# A helical minibinder against DNA polymerase III subunit chi

The target is subunit chi of DNA polymerase III, part of the bacterial replication machinery, here from Gammaproteobacteria. The binder has 73 residues in three helices.

Target sequence: MTRVDFYILPEDNTISPLLYTARLVEKAFRRGHEIYVHTGSEDQTQQLSDSLWQRPESILAHSTGNLDAQQTIHVSHHGEPGQHGDVMINLAGVIPPFFSRFERVAEIVPGKPESRSQSRDNFRYYKERGYALKTHNI

Starting binder: MMSEKELEEELERLAEEFFREYDRRVGERGASSATKQEILREGYFEKREKYPELIPELNRVLNEELKERLRRQ

The site centres on the target's helical W53 and the loop after it, from R55 to A61, with F29 on a neighbouring helix. The binder meets it mainly through helices 2 and 3. All structures and binding changes described here are computed, and none is measured in the laboratory. Each step mutates the working design, the best so far, which at first is the starting binder.

## 1. N59->F

The binder's N59, in helix 3, lies against target I59 and hydrogen-bonds to its backbone. With N59->F, the design is a far poorer predicted binder. No reliable pose emerges, perhaps because the ring is too bulky here and cannot replace the amide's bond.

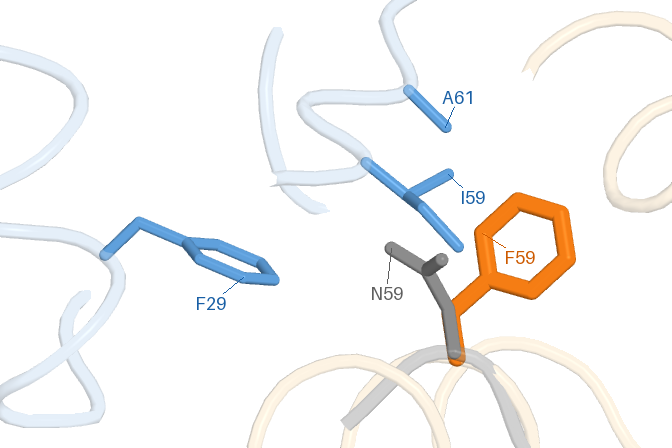
N59->F overlaid on the earlier pose near target F29, I59 and A61, with the old side chain gray, the new one orange and target residues blue. Throughout, dashed lines are the polar contacts of just the one model drawn; the text follows the consensus of the predictions, so the two can differ.

## 2. R41->F and Y44->I

In helix 2, R41 and Y44 both rest on target W53, and Y44 also meets I59 and A61. Together, R41->F and Y44->I are predicted to weaken binding greatly. The binder's placement becomes uncertain. The pair may spoil the fit around the tryptophan, though neither mutation can be singled out.

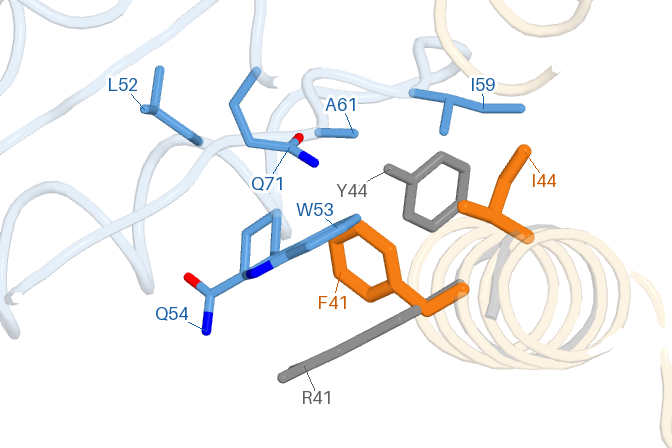
R41->F and Y44->I overlaid on the earlier pose around target W53, I59 and A61.

## 3. L66->F and L70->A

Along helix 3, L66 covers target E57, S58 and I59, while L70 reaches E57. The predicted effect of L66->F with L70->A is strongly negative. There is no dependable pose to inspect, but crowding at one position or lost contact at the other could be responsible.

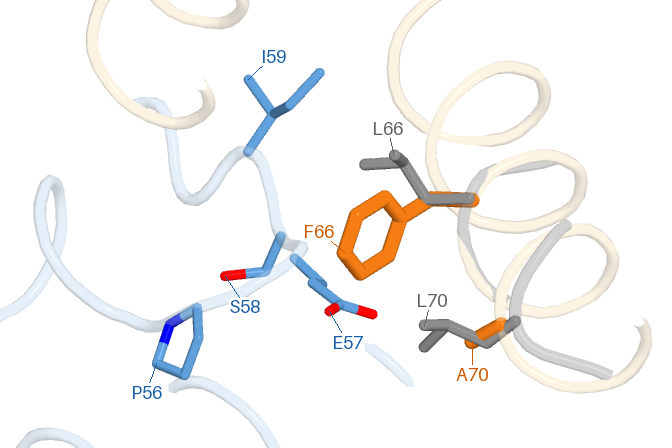
L66->F and L70->A overlaid on the earlier pose along target P56 to I59.

## 4. F45->Y

F45->Y adds a hydroxyl to a helix 2 ring that leans on target W53. The result is expected to be a much stronger binder and becomes the working design. Y45 still leans on W53 and finds no new partner, so the contacts do not explain the gain. A polar tip may suit a partly exposed position.

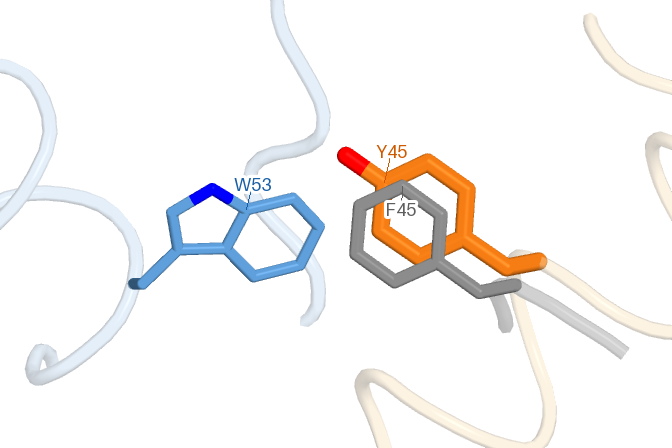
F45->Y beside target W53.

## 5. L40->I and R41->K

The binder's L40 touches target I59, and R41 touches W53. Combining L40->I and R41->K gives a better predicted binder, and both are carried forward.

Each new residue keeps its predecessor's partner. Elsewhere, binder Q37 gains contact with target Q54 and R55, and binder R48 forms a salt bridge with target D68. Target I59 loses its contacts with binder F18 and Y44 and its hydrogen bond to N59. These conservative mutations may settle helix 2 more favorably, but their shares cannot be separated.

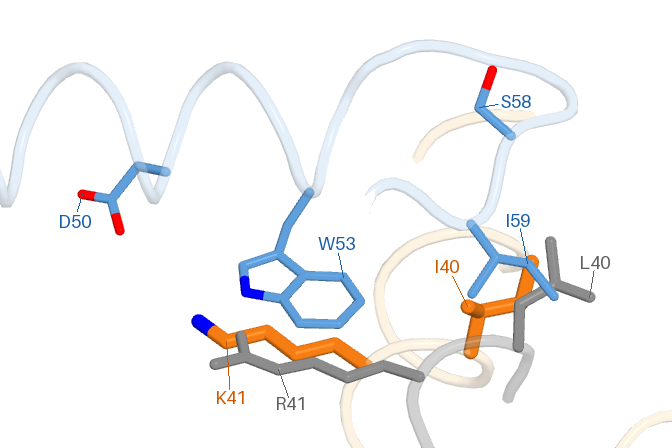
L40->I and R41->K near target D50, W53, S58 and I59.

## 6. K41->N

K41->N shortens and neutralizes the lysine lying on target W53. Binding is predicted to weaken sharply, and no trustworthy pose remains. Lysine and arginine both offer a long, positively charged chain suited to an indole ring, which asparagine probably cannot imitate.

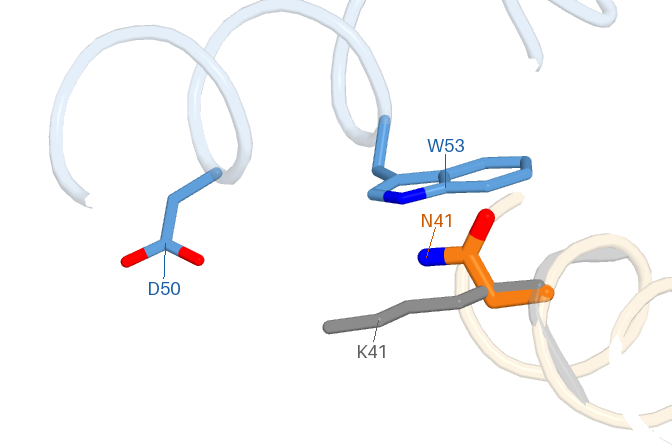
K41->N overlaid on the earlier pose beside target D50 and W53.

## 7. F19->M

F19, in helix 1, only grazes target I59. The F19->M variant is expected to be a much weaker binder. M19 makes no lasting target contact, and although binder R60 now meets target F29, Q37 loses its hydrogen bonds to the backbone of target W53 and R55. The ring may support the interface indirectly by bracing the binder's helices.

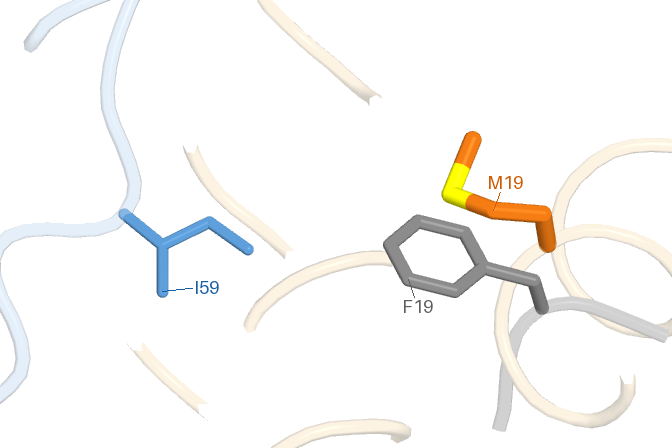
F19->M near target I59.

## 8. Y44->F

Y44->F removes the hydroxyl from the ring that contacts target W53 and A61. The predicted effect is large and negative. F44 keeps both contacts and binder F18 returns to target I59, but Q37 again loses its bonds to target W53 and R55. The hydroxyl may help position helix 2, though these contacts do not show how.

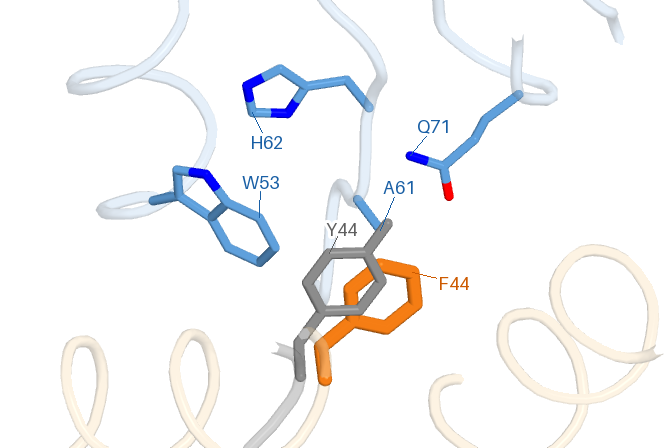
Y44->F among target W53, A61, H62 and Q71.

## 9. A34->L and Y44->F

Here A34->L, at a helix 2 residue that brushes target Q54, accompanies Y44->F in the ring against W53 and A61. This is a far poorer predicted binder than the working design. L34 still scarcely reaches Q54, and the other contacts shift as in step 8. Y44->F alone is enough for a large loss, and the leucine does not rescue it.

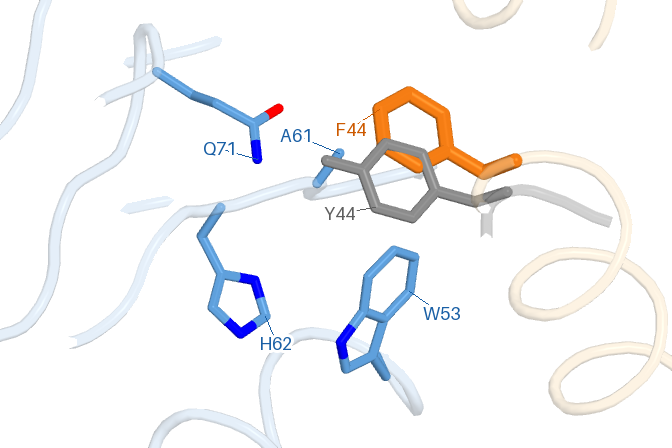
Y44->F, from the double mutant, among target W53, A61, H62 and Q71.

## 10. N63->K

N63, in helix 3, sits against target F29 and I59 and hydrogen-bonds to the I59 backbone. N63->K is predicted to weaken binding severely. The binder has no well-defined pose, plausibly because a long, charged chain fits badly where a compact amide meets the backbone.

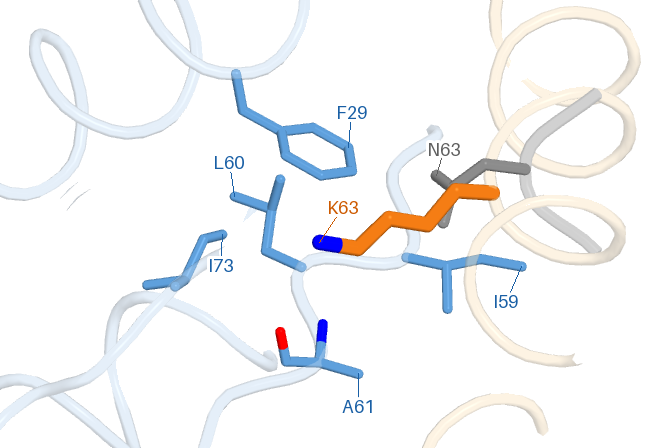
N63->K overlaid on the earlier pose near target F29, I59, L60 and A61.

## 11. N63->G

N63->G removes the same side chain from between target F29 and I59. A much weaker binder is expected, again without a reliable pose. Glycine cannot crowd the site, so the two mutations together suggest that the amide itself matters. Glycine may also loosen the helix.

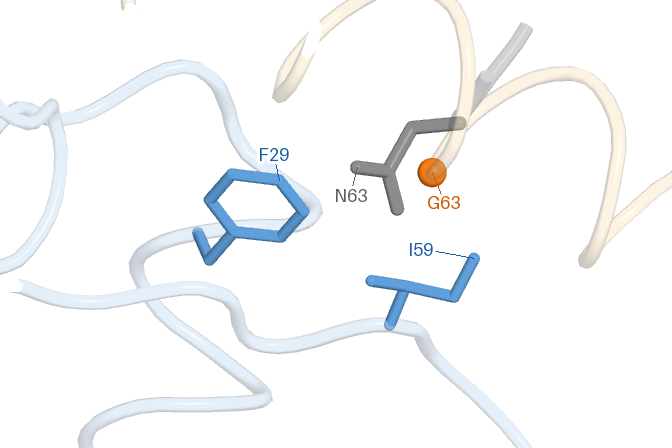
N63->G near target F29 and I59.

## 12. R48->M

R48->M takes the charge from the helix 2 residue paired with target D68. The predicted effect is strongly negative. M48 has no persistent target contact, and binder Q37 loses its bonds to target W53 and R55 and its contact with Q54. In this design, the salt bridge may help hold helix 2 in register.

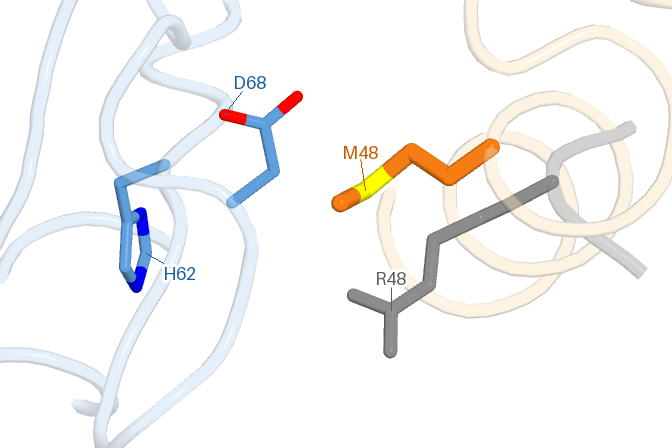
R48->M near target H62 and D68.

## 13. K41->F

K41->F puts an aromatic ring in place of the lysine on target W53. The variant is a much poorer predicted binder. It adopts a different pose, with F41 against target F29. As in step 6, the original arrangement appears to favor a long, flexible, positive side chain here.

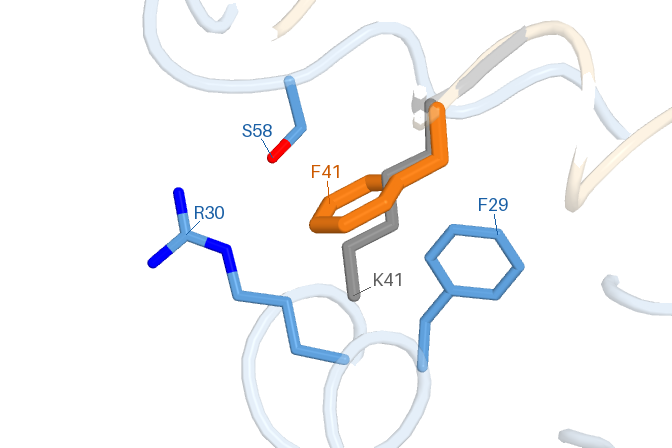
K41->F near target F29, R30 and S58, with the old binder overlaid on the new pose.

## 14. Q37->L and Y44->K

The binder's Q37 hydrogen-bonds to the backbone of target W53, R55, E57 and S58, while Y44 contacts W53 and A61. Q37->L with Y44->K is predicted to weaken binding drastically. No convincing pose is found. Leucine cannot make the amide's bonds and lysine lacks the ring, so either could contribute.

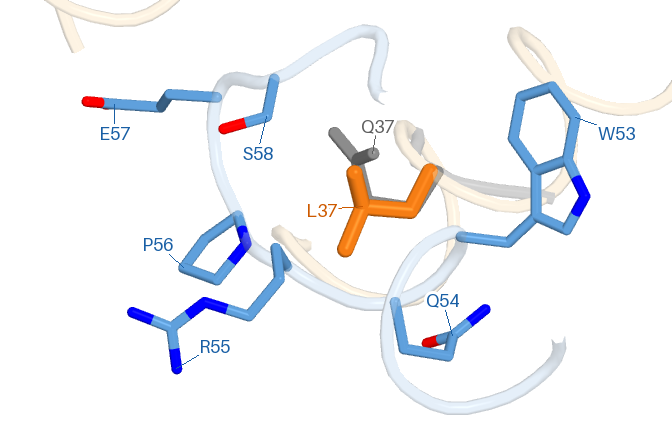
Q37->L overlaid on the earlier pose beside target W53 to S58.

## 15. I40->A

I40->A trims the helix 2 side chain that meets target I59. This design is expected to be a far weaker binder. A40 no longer holds a target contact, and binder Q37 loses its bond to target W53 and its contacts with R55 and P56. Binder F18 reaches I59, but apparently cannot replace the hydrophobic bulk that leucine or isoleucine supplies.

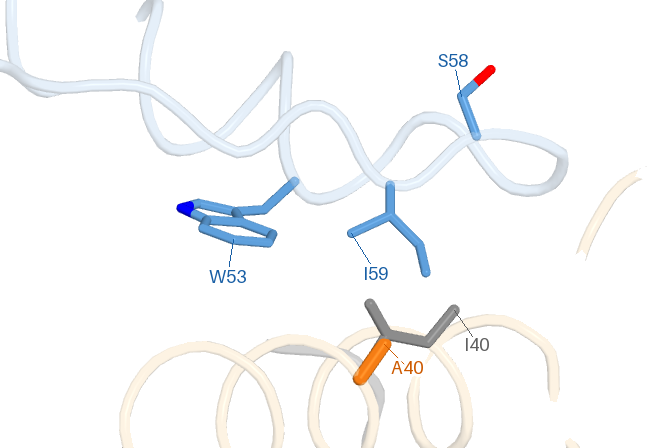
I40->A near target W53, S58 and I59.

## 16. P56->Y

The binder's P56, in helix 3, lies just within reach of target Q70 and Q71. P56->Y is predicted to strengthen binding and enters the working design.

Y56 rests on target Q71 and hydrogen-bonds to E34, in a target strand. Binder N59 and the backbone of I55 also engage Q71. The R48 salt bridge disappears, as does the packing of binder N63 on target I59. The tyrosine probably outweighs these losses by extending the interface with a broad ring and a hydrogen-bond donor.

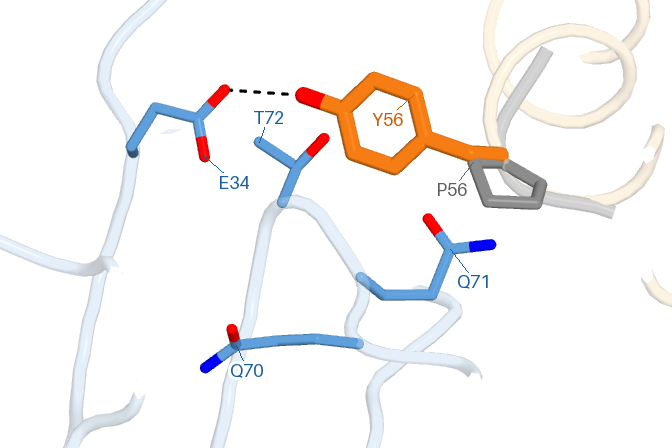
P56->Y with target E34, Q70, Q71 and T72.

## 17. Q37->Y and I55->F

Q37 bonds to four backbone positions from target W53 to S58, and binder I55 uses its own backbone to bond to target Q71. For Q37->Y with I55->F, the predicted effect is heavily negative. F55 keeps its bond and adds contact with target A69 and Q71, whereas Y37 bonds only to the backbone of Q54. The lost network is the likelier cause, although the mutations are not separated.

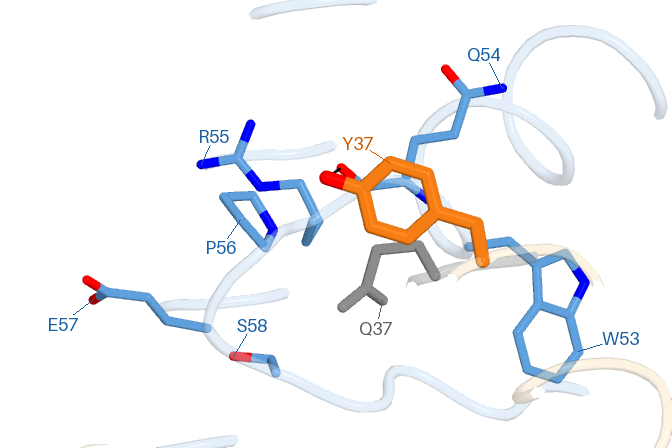
Q37->Y beside target W53 to S58.

## 18. E38->G

E38, in helix 2, makes only glancing contact with target Q54. E38->G leaves predicted binding essentially unchanged and is not adopted. G38 is equally marginal, suggesting that this side chain adds little to the interface.

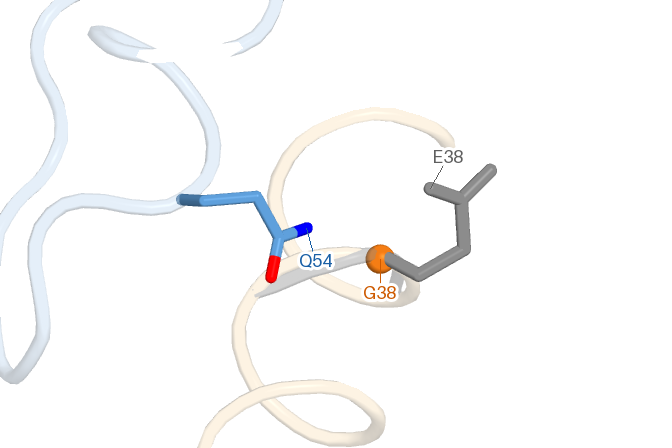
E38->G near target Q54.

## 19. Q37->R

Q37->R replaces the amide bonded to target W53, R55, E57 and S58 with a longer, charged group. The result is a poorer predicted binder. R37 bonds to the backbone of W53, R55, P56 and S58. Binder F18, N59 and N63 regain contacts with target I59, but I55 and N59 let go of Q71. Arginine seems to preserve much of the network at the cost of shifting the binder.

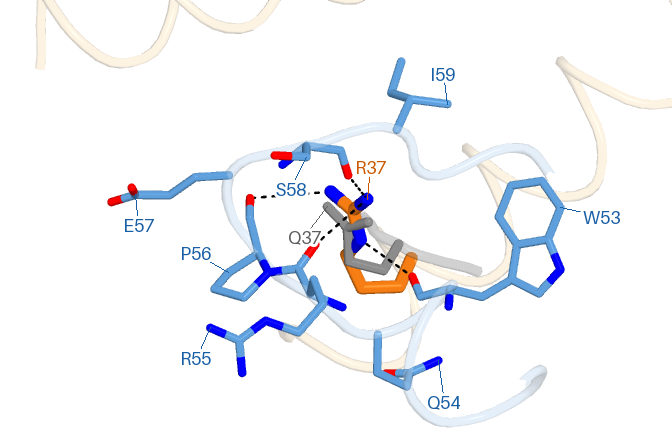
Q37->R beside target W53 to I59.

## What the target wants

The best design comes from step 16 and carries L40->I, R41->K, F45->Y and P56->Y. It is a far better predicted binder than the start, with a confidently modelled interface.

Final binder: MMSEKELEEELERLAEEFFREYDRRVGERGASSATKQEIIKEGYYEKREKYPELIYELNRVLNEELKERLRRQ

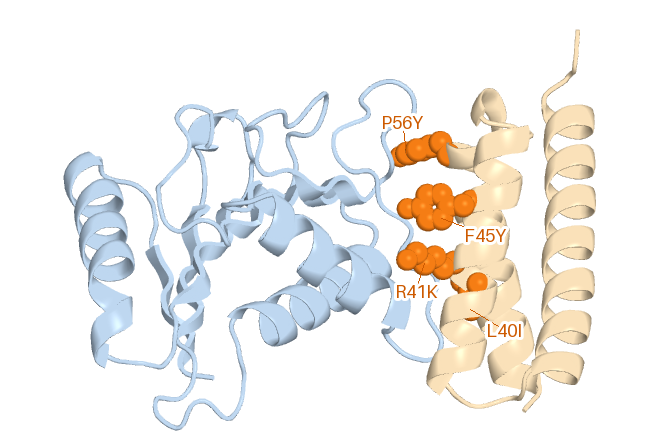
The final complex, with the target pale blue, the binder pale orange and side chains that differ from the start as orange spheres.

The predictions favor glutamine at binder position 37, where a compact amide bonds to the target's loop backbone. Around target W53 they favor a long positive chain at 41 and tyrosines at 44 and 45. In the final model Y44 also hydrogen-bonds to target Q71, a possible reason to keep its hydroxyl. Target I59 calls for a bulky aliphatic residue at binder 40 and asparagine at 63, while tyrosine at 56 extends the interface to target E34 and Q71.

The predictions argue against phenylalanine at binder 41, 44 or 59, against shrinking 40 or 63, and against methionine in place of F19. Binder L66 and L70, tested only together, are best retained along the target loop. Replacing R48 is costly while its salt bridge is present, although the final model does without that bridge. Position 38 tolerates even glycine.